# An antibody Fv against nuclear transport factor 2B

Target sequence: MDADALAKAFVEHYYTTFDNNRAGLVNLYQDSSLLTFEGQKIQGAQNIVAKLTSLPFNQCLHSITTVDCQPSSAPNGMLVFVSGNLQLAGEQHALKFSQMFHLLPTPQGSYYVSNDIFRLNYA

Starting Fv: VH: QVQLVQSGAEVKKPGASVKVSCKASGYTLTDHAINWVRQAPGQGLEWMGWINPRNGNTDYAQKVQGRVTMTADTSTSTAYMDLRSLRSDDTAVYYCARNYKDGDYDYIDVWGQGTTVTVSS VL: DIVMTQTPLSLSVTPGQPASISCKSSQSLKYFDRKNYLYWYLQKPGQPPQLLIYEASNRFSGVPDRFSGSGSGTDFTLKISRVEAEDVGIYYCMQYRSRPDTFGQGTKVEIK

The site on nuclear transport factor 2B centres on a loop running through Gly90, Glu91, Gln92 and His93. Strand residues Leu88, Leu95 and Lys96 flank it, and Phe57 and Tyr122 lie in other loops. The starting Fv meets this surface with CDR-L1, CDR-L3 and CDR-H3.

Binder residues are marked VH or VL and numbered sequentially along each chain; unmarked residues belong to the target. Each design is built on the template, meaning the best design so far, and compared with it. All structures and binding effects here are computed, and none is measured.

## CDR-L3 and CDR-H3 at the target's charged residues

Problem 1. Statement: VL S98R would impair recognition of the target. True?

Solution. Not true; predicted recognition improves greatly. VL Ser98, in CDR-L3, only grazes Glu91 and Gln92. Arginine reaches farther, lying against Gly90 and Glu91 and forming a salt bridge with the glutamate. Nearby, VL Tyr31 picks up Leu88, and a backbone hydrogen bond to Gln92 passes from VL Tyr96 to VL Arg97. A long, positive side chain beside an acidic one probably explains the gain. This design becomes the template.

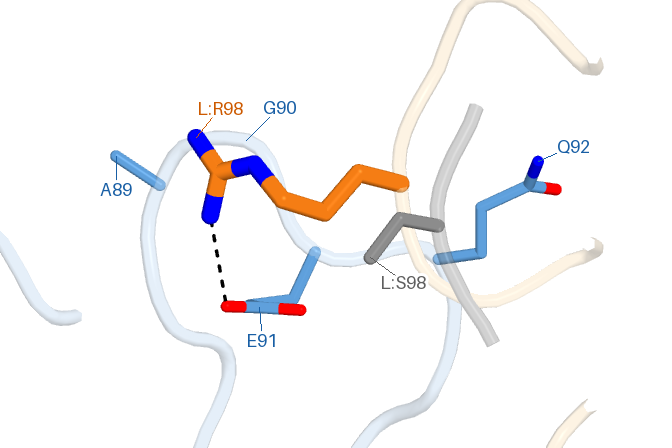
VL S98R beside target Gly90, Glu91 and Gln92, with the old side chain gray, the new one orange and target residues blue. Throughout, dashed lines are the polar contacts of just the one model drawn; the text goes by what most predictions agree on, which may be fewer bonds.

Problem 2. The budget covers only designs that improve binding. Does VH G103D qualify?

Solution. It doesn't; predicted binding is about flat. VH Gly103, in CDR-H3, has no lasting contact with the target in this template, whereas aspartate forms a salt bridge with Lys96. Charged groups give up some water to pair, and that cost may cancel the benefit here. The template is unchanged.

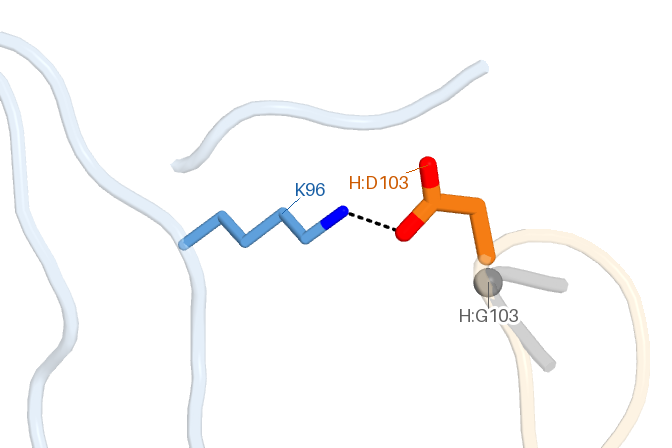
VH G103D with target Lys96.

## CDR-L1, from the central loop to Tyr122

Problem 3. How would you describe the impact of VL Y31R + VL R98K on binding?

Solution. Strongly negative, according to the prediction. In the template, VL Tyr31 of CDR-L1 rests against Leu88, Glu91, His93 and Leu95 and hydrogen-bonds to the His93 backbone, while VL Arg98 pairs with Glu91. The new design cannot be placed reliably on the target, so its contacts are unknown. One replacement removes an aromatic ring, and the other keeps the charge but loses arginine's broad guanidinium group. Either could matter, and neither is kept.

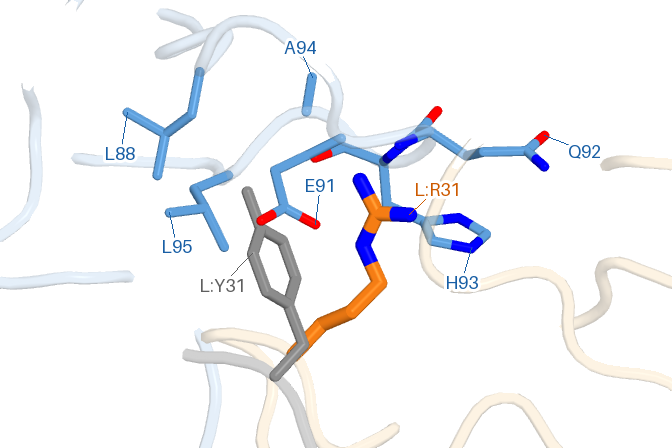
VL Y31R, laid onto the template's pose, with target Leu88, Glu91, His93 and Leu95.

Problem 4. Would VL R34W be preferred over the template for engaging the target?

Solution. No, the template is predicted to bind better. There, VL Arg34 of CDR-L1 holds no steady contact with the target. Tryptophan settles against Tyr122, so the contacts alone do not explain the decline. An added aromatic contact need not mean a better design, and the arginine stays.

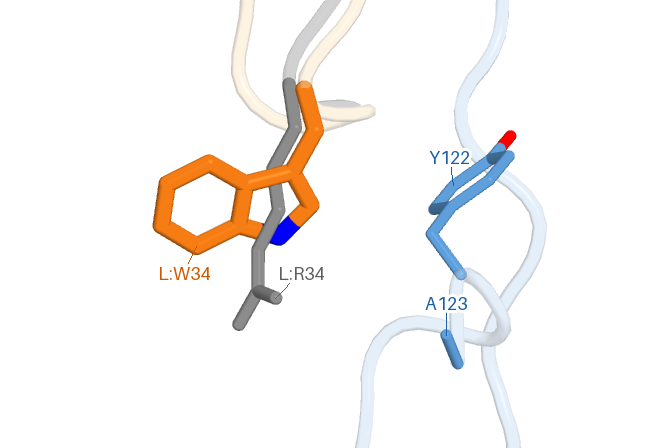
VL R34W near target Tyr122 and Ala123.

Problem 5. Is binding preserved in VH G103D + VL F32L?

Solution. Preserved and improved, as modelled. VH Asp103 again pairs with Lys96. VL Phe32, in CDR-L1, spreads across Pro56, Phe57, Leu88 and Leu95, but the smaller leucine touches only Leu95. VL Tyr31 also loses its hydrogen bond to the His93 backbone.

Since VH G103D alone changes little, the gain seems to need the leucine, by itself or with the aspartate. Leucine may fit this hydrophobic patch with less strain, though the reduced contacts offer no direct explanation. Both replacements enter the template.

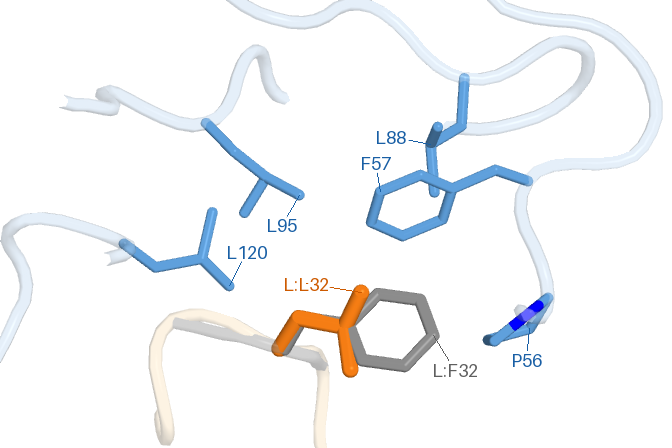
VL F32L among target Pro56, Phe57, Leu88, Leu95 and Leu120.

Problem 6. Where does VL R34I land relative to the template?

Solution. Far below it in predicted binding. VL Arg34 now just brushes Tyr122 and Ala123, while isoleucine sits against Tyr122. An aromatic and an aliphatic replacement have thus both made this contact and both fared worse. The position may prefer a flexible, well-hydrated side chain, although the contacts do not show why. The template stands.

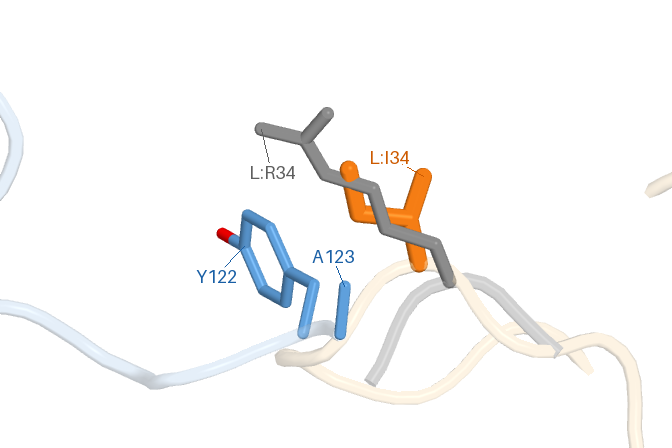
VL R34I near target Tyr122 and Ala123.

## The VL loops around Glu91 and His93

Problem 7. Statement: VL Y96S would impair recognition of the target. True?

Solution. Not true; computed recognition stays roughly steady. VL Tyr96, in CDR-L3, leans on Gln92 and His93 and makes a backbone hydrogen bond to His93. Serine gives up the packing but has backbone hydrogen bonds to both residues. The ring therefore seems dispensable, with the main chain doing much of the work. The template keeps its tyrosine.

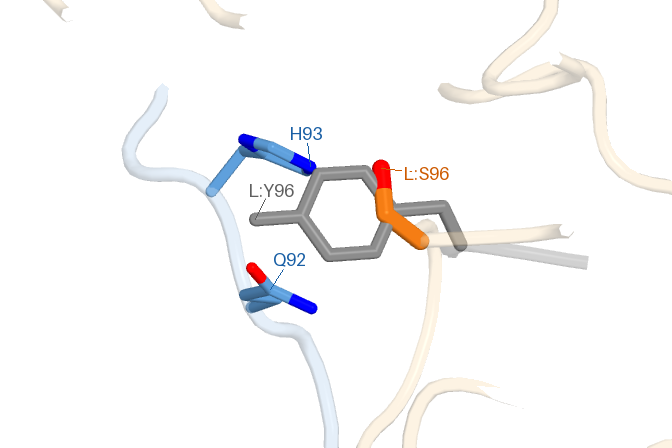
VL Y96S with target Gln92 and His93.

Problem 8. Only designs that improve binding can be funded. Does VL D33Q + VL R98V qualify?

Solution. It doesn't; predicted binding falls sharply. In the template, VL Asp33 of CDR-L1 lightly touches Leu95 and Tyr122, and VL Arg98 lies along Gly90 and Glu91. No dependable bound structure emerges for the new design. Valine is short and uncharged and cannot keep the Glu91 salt bridge, which is a plausible cause, but the glutamine's share is unknown. Both replacements are dropped.

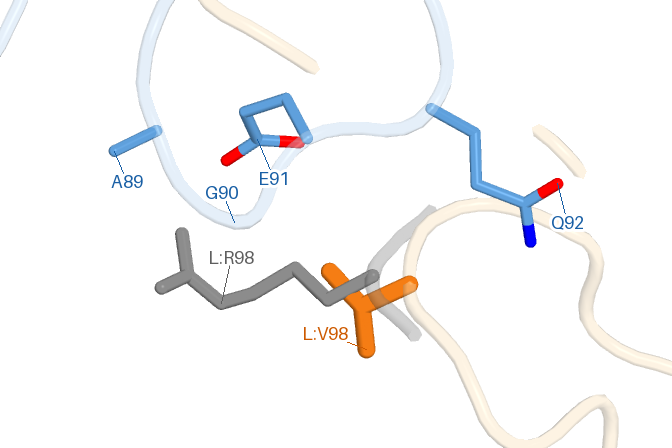
VL R98V beside target Gly90, Glu91 and Gln92.

Problem 9. How would you describe the impact of VL Y31L on binding?

Solution. It is predicted to be very negative. Leucine keeps the tyrosine's contacts with Glu91, His93 and Leu95 but misses Leu88, and VL Arg98 no longer packs against Glu91. This lone replacement suggests that hydrophobicity is not enough here. The long, flat ring probably spans the site and helps seat neighbouring residues. VL Tyr31 stays.

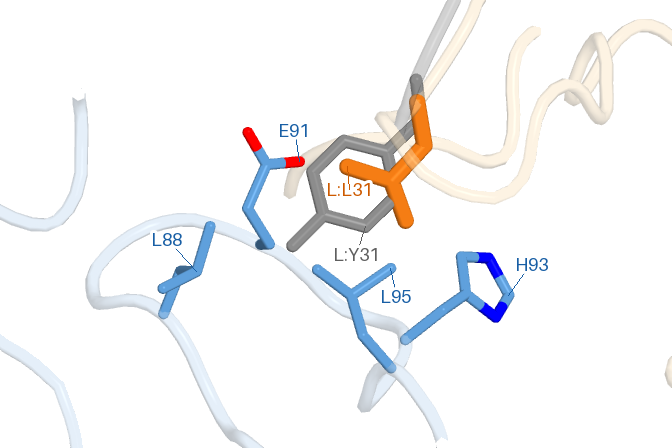
VL Y31L with target Leu88, Glu91, His93 and Leu95.

Problem 10. Would VH D103Y + VL Y31T be preferred over the template?

Solution. No, the template is expected to bind far better. VH Tyr103 exchanges the Lys96 salt bridge for packing and a backbone hydrogen bond to the same lysine. VL Thr31 merely skims Glu91, leaving the tyrosine's broad footprint uncovered. VL Arg98 also loses its packing against Glu91, and VL Lys35 comes near the like-charged Lys96. Design 9 makes the missing VL ring a likely contributor, but the two effects are not separated. Neither replacement is kept.

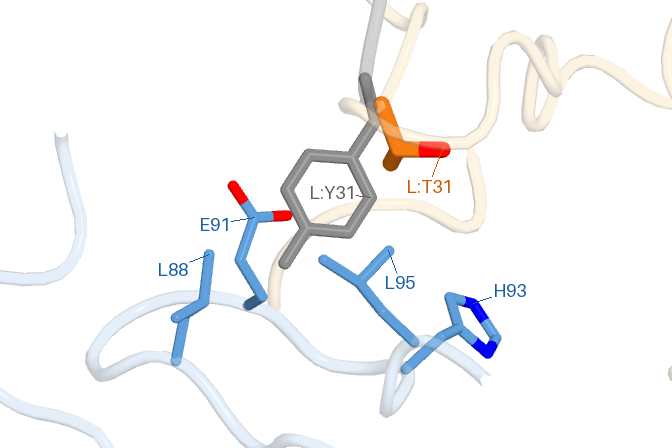
VL Y31T with target Leu88, Glu91, His93 and Leu95.

## VH and VL along the central loop

Problem 11. Is binding preserved in VH A33G + VL Y96D?

Solution. Yes, and the prediction is that it improves. VL Asp96 gives up the tyrosine's packing, makes backbone hydrogen bonds to Gln92 and His93, and adds a side-chain hydrogen bond to His93. Around it, VH Asp106 now packs against His93 and VL Arg99 hydrogen-bonds to Gln92, while VL Tyr31 lets go of His93.

A carboxylate is a good partner for a histidine NH, which may set aspartate apart from the serine of design 7. VH position 33, in CDR-H1, has no stable target contact as alanine or glycine, but it could act indirectly, so the credit belongs to the pair. Both join the template.

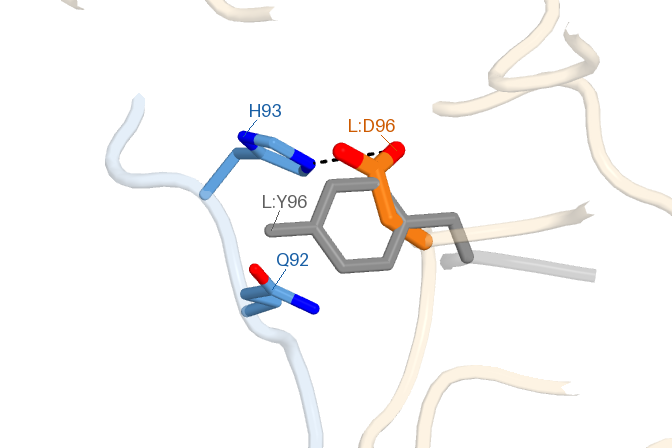
VL Y96D with target Gln92 and His93.

Problem 12. Where does VL R98E land relative to the template?

Solution. Far below it, as computed. The arginine's packing and salt bridge with Glu91 disappear, and glutamate makes only a glancing contact with Gln92. The changes spread: VH Asp106 loses its packing against His93, VL Asp96 loses its backbone bond to Gln92, and VL Tyr31 trades Leu88 for His93. Repulsion from Glu91 probably unsettles the fit around the loop. The template retains VL Arg98.

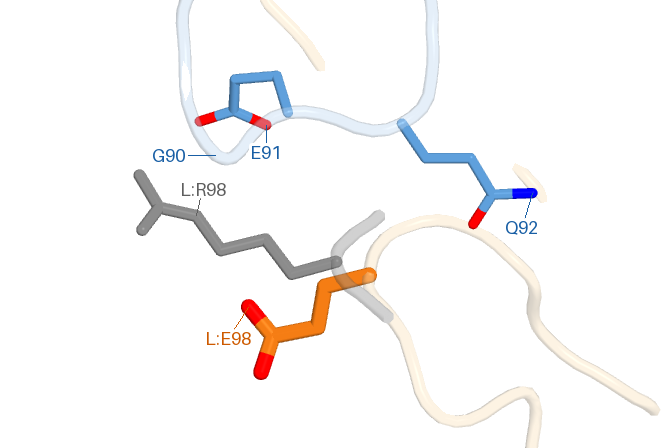
VL R98E beside target Gly90, Glu91 and Gln92.

Problem 13. Statement: VH D106F + VL R98E would impair recognition of the target. True?

Solution. True, predicted recognition is impaired. In CDR-H3, VH Phe106 lies against Gln92 and His93 but lacks the aspartate's hydrogen bond to His93. VL Glu98 loses the link to Glu91 and finds no steady partner. VL Tyr31 again trades Leu88 for His93, and VL Arg97 loses its backbone bond to Gln92.

Meanwhile, VH Asp103 gains a hydrogen bond to Asn85 and VH Asp104 a salt bridge with Lys96. The decline is milder than with VL R98E alone, so the new CDR-H3 contacts may partly compensate. Phenylalanine is untested by itself, and the template is unchanged.

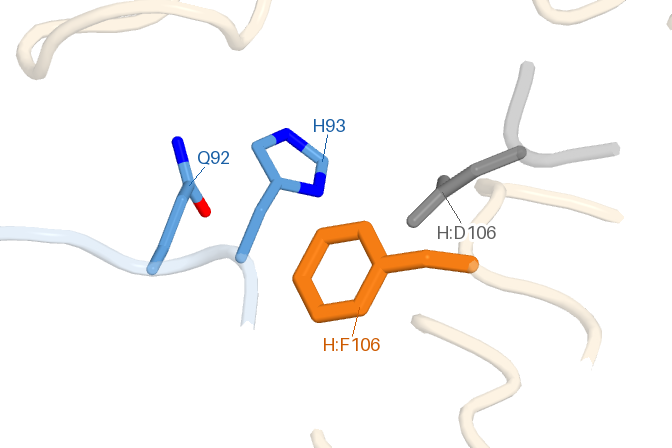
VH D106F with target Gln92 and His93.

## CDR-L1 at His93 and Leu95

Problem 14. With a budget only for improved binding, does VL D33Y + VL Y37A qualify?

Solution. It doesn't; modelled binding drops steeply. VL Tyr33 touches Leu95, as the aspartate does in this template, while VL Ala37 loses the tyrosine's contact with His93. CDR-L3 contacts also shift. VL Asp96 gains packing against His93, and VL Arg97 against Glu91. VL Arg98 swaps its Glu91 packing for a hydrogen bond to the Gly90 backbone, and VL Arg99 loses its bond to Gln92. Removing the ring beside His93 is a plausible cause, though added bulk at VL position 33 could also contribute. Neither replacement is kept.

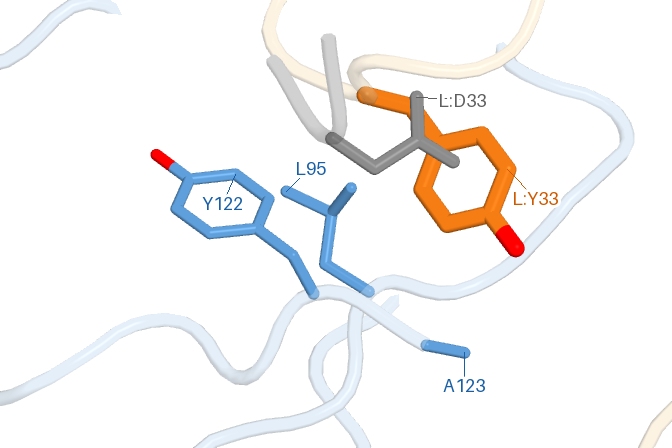
VL D33Y near target Leu95, Tyr122 and Ala123.

Problem 15. How would you describe the impact of VL Y31L on the current template?

Solution. Strongly negative in the prediction, as in design 9. VL Tyr31 here touches Leu88, Glu91 and Leu95, while leucine touches Glu91, His93 and Leu95. VL Asp96 gains packing against His93, but VL Arg98 again loses its packing against Glu91. Seeing the same losses in two templates supports the inference that the tyrosine's reach matters. The template stands.

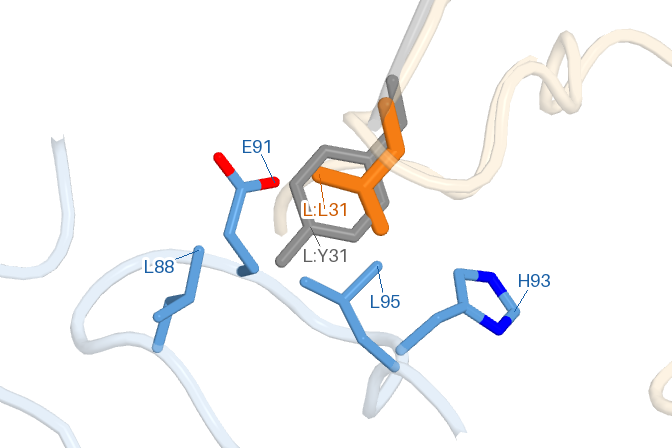
VL Y31L among target Leu88, Glu91, His93 and Leu95.

## The whole interface

The best overall is design 11, which carries VH A33G + VH G103D + VL F32L + VL Y96D + VL S98R. It is predicted to bind far better than the starting Fv, and its interface is modelled with confidence.

Final Fv: VH: QVQLVQSGAEVKKPGASVKVSCKASGYTLTDHGINWVRQAPGQGLEWMGWINPRNGNTDYAQKVQGRVTMTADTSTSTAYMDLRSLRSDDTAVYYCARNYKDDDYDYIDVWGQGTTVTVSS VL: DIVMTQTPLSLSVTPGQPASISCKSSQSLKYLDRKNYLYWYLQKPGQPPQLLIYEASNRFSGVPDRFSGSGSGTDFTLKISRVEAEDVGIYYCMQDRRRPDTFGQGTKVEIK

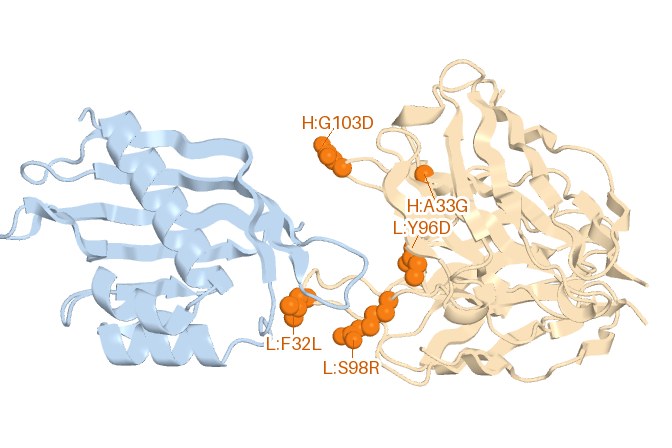
The final complex, with the target pale blue, the binder pale orange and side chains that differ from the start as orange spheres.

The predictions favor a binder that surrounds Glu91, Gln92 and His93. Glu91 calls for long, positive side chains, supplied by VL Arg97 and, with the clearest evidence, VL Arg98. Gln92 takes hydrogen bonds from the CDR-L3 backbone, VL Arg99 and VL Asp101. His93 suits hydrogen-bond acceptors at VL Asp96 and VH Asp106, with the VL Tyr37 ring alongside.

At Leu88 and Leu95, the predictions favor tyrosine at VL position 31, next to the more compact VL Leu32. That leucine is tested only together with VH Asp103, whose Lys96 salt bridge does not persist in the final model.

They argue against a negative charge at VL position 98, a smaller side chain in place of VL Tyr31, hydrophobic replacements of VL Arg34, and the pair VL D33Y + VL Y37A. Extra contact with Tyr122 or Lys96 brings no predicted gain by itself, so the fit around the central loop comes first.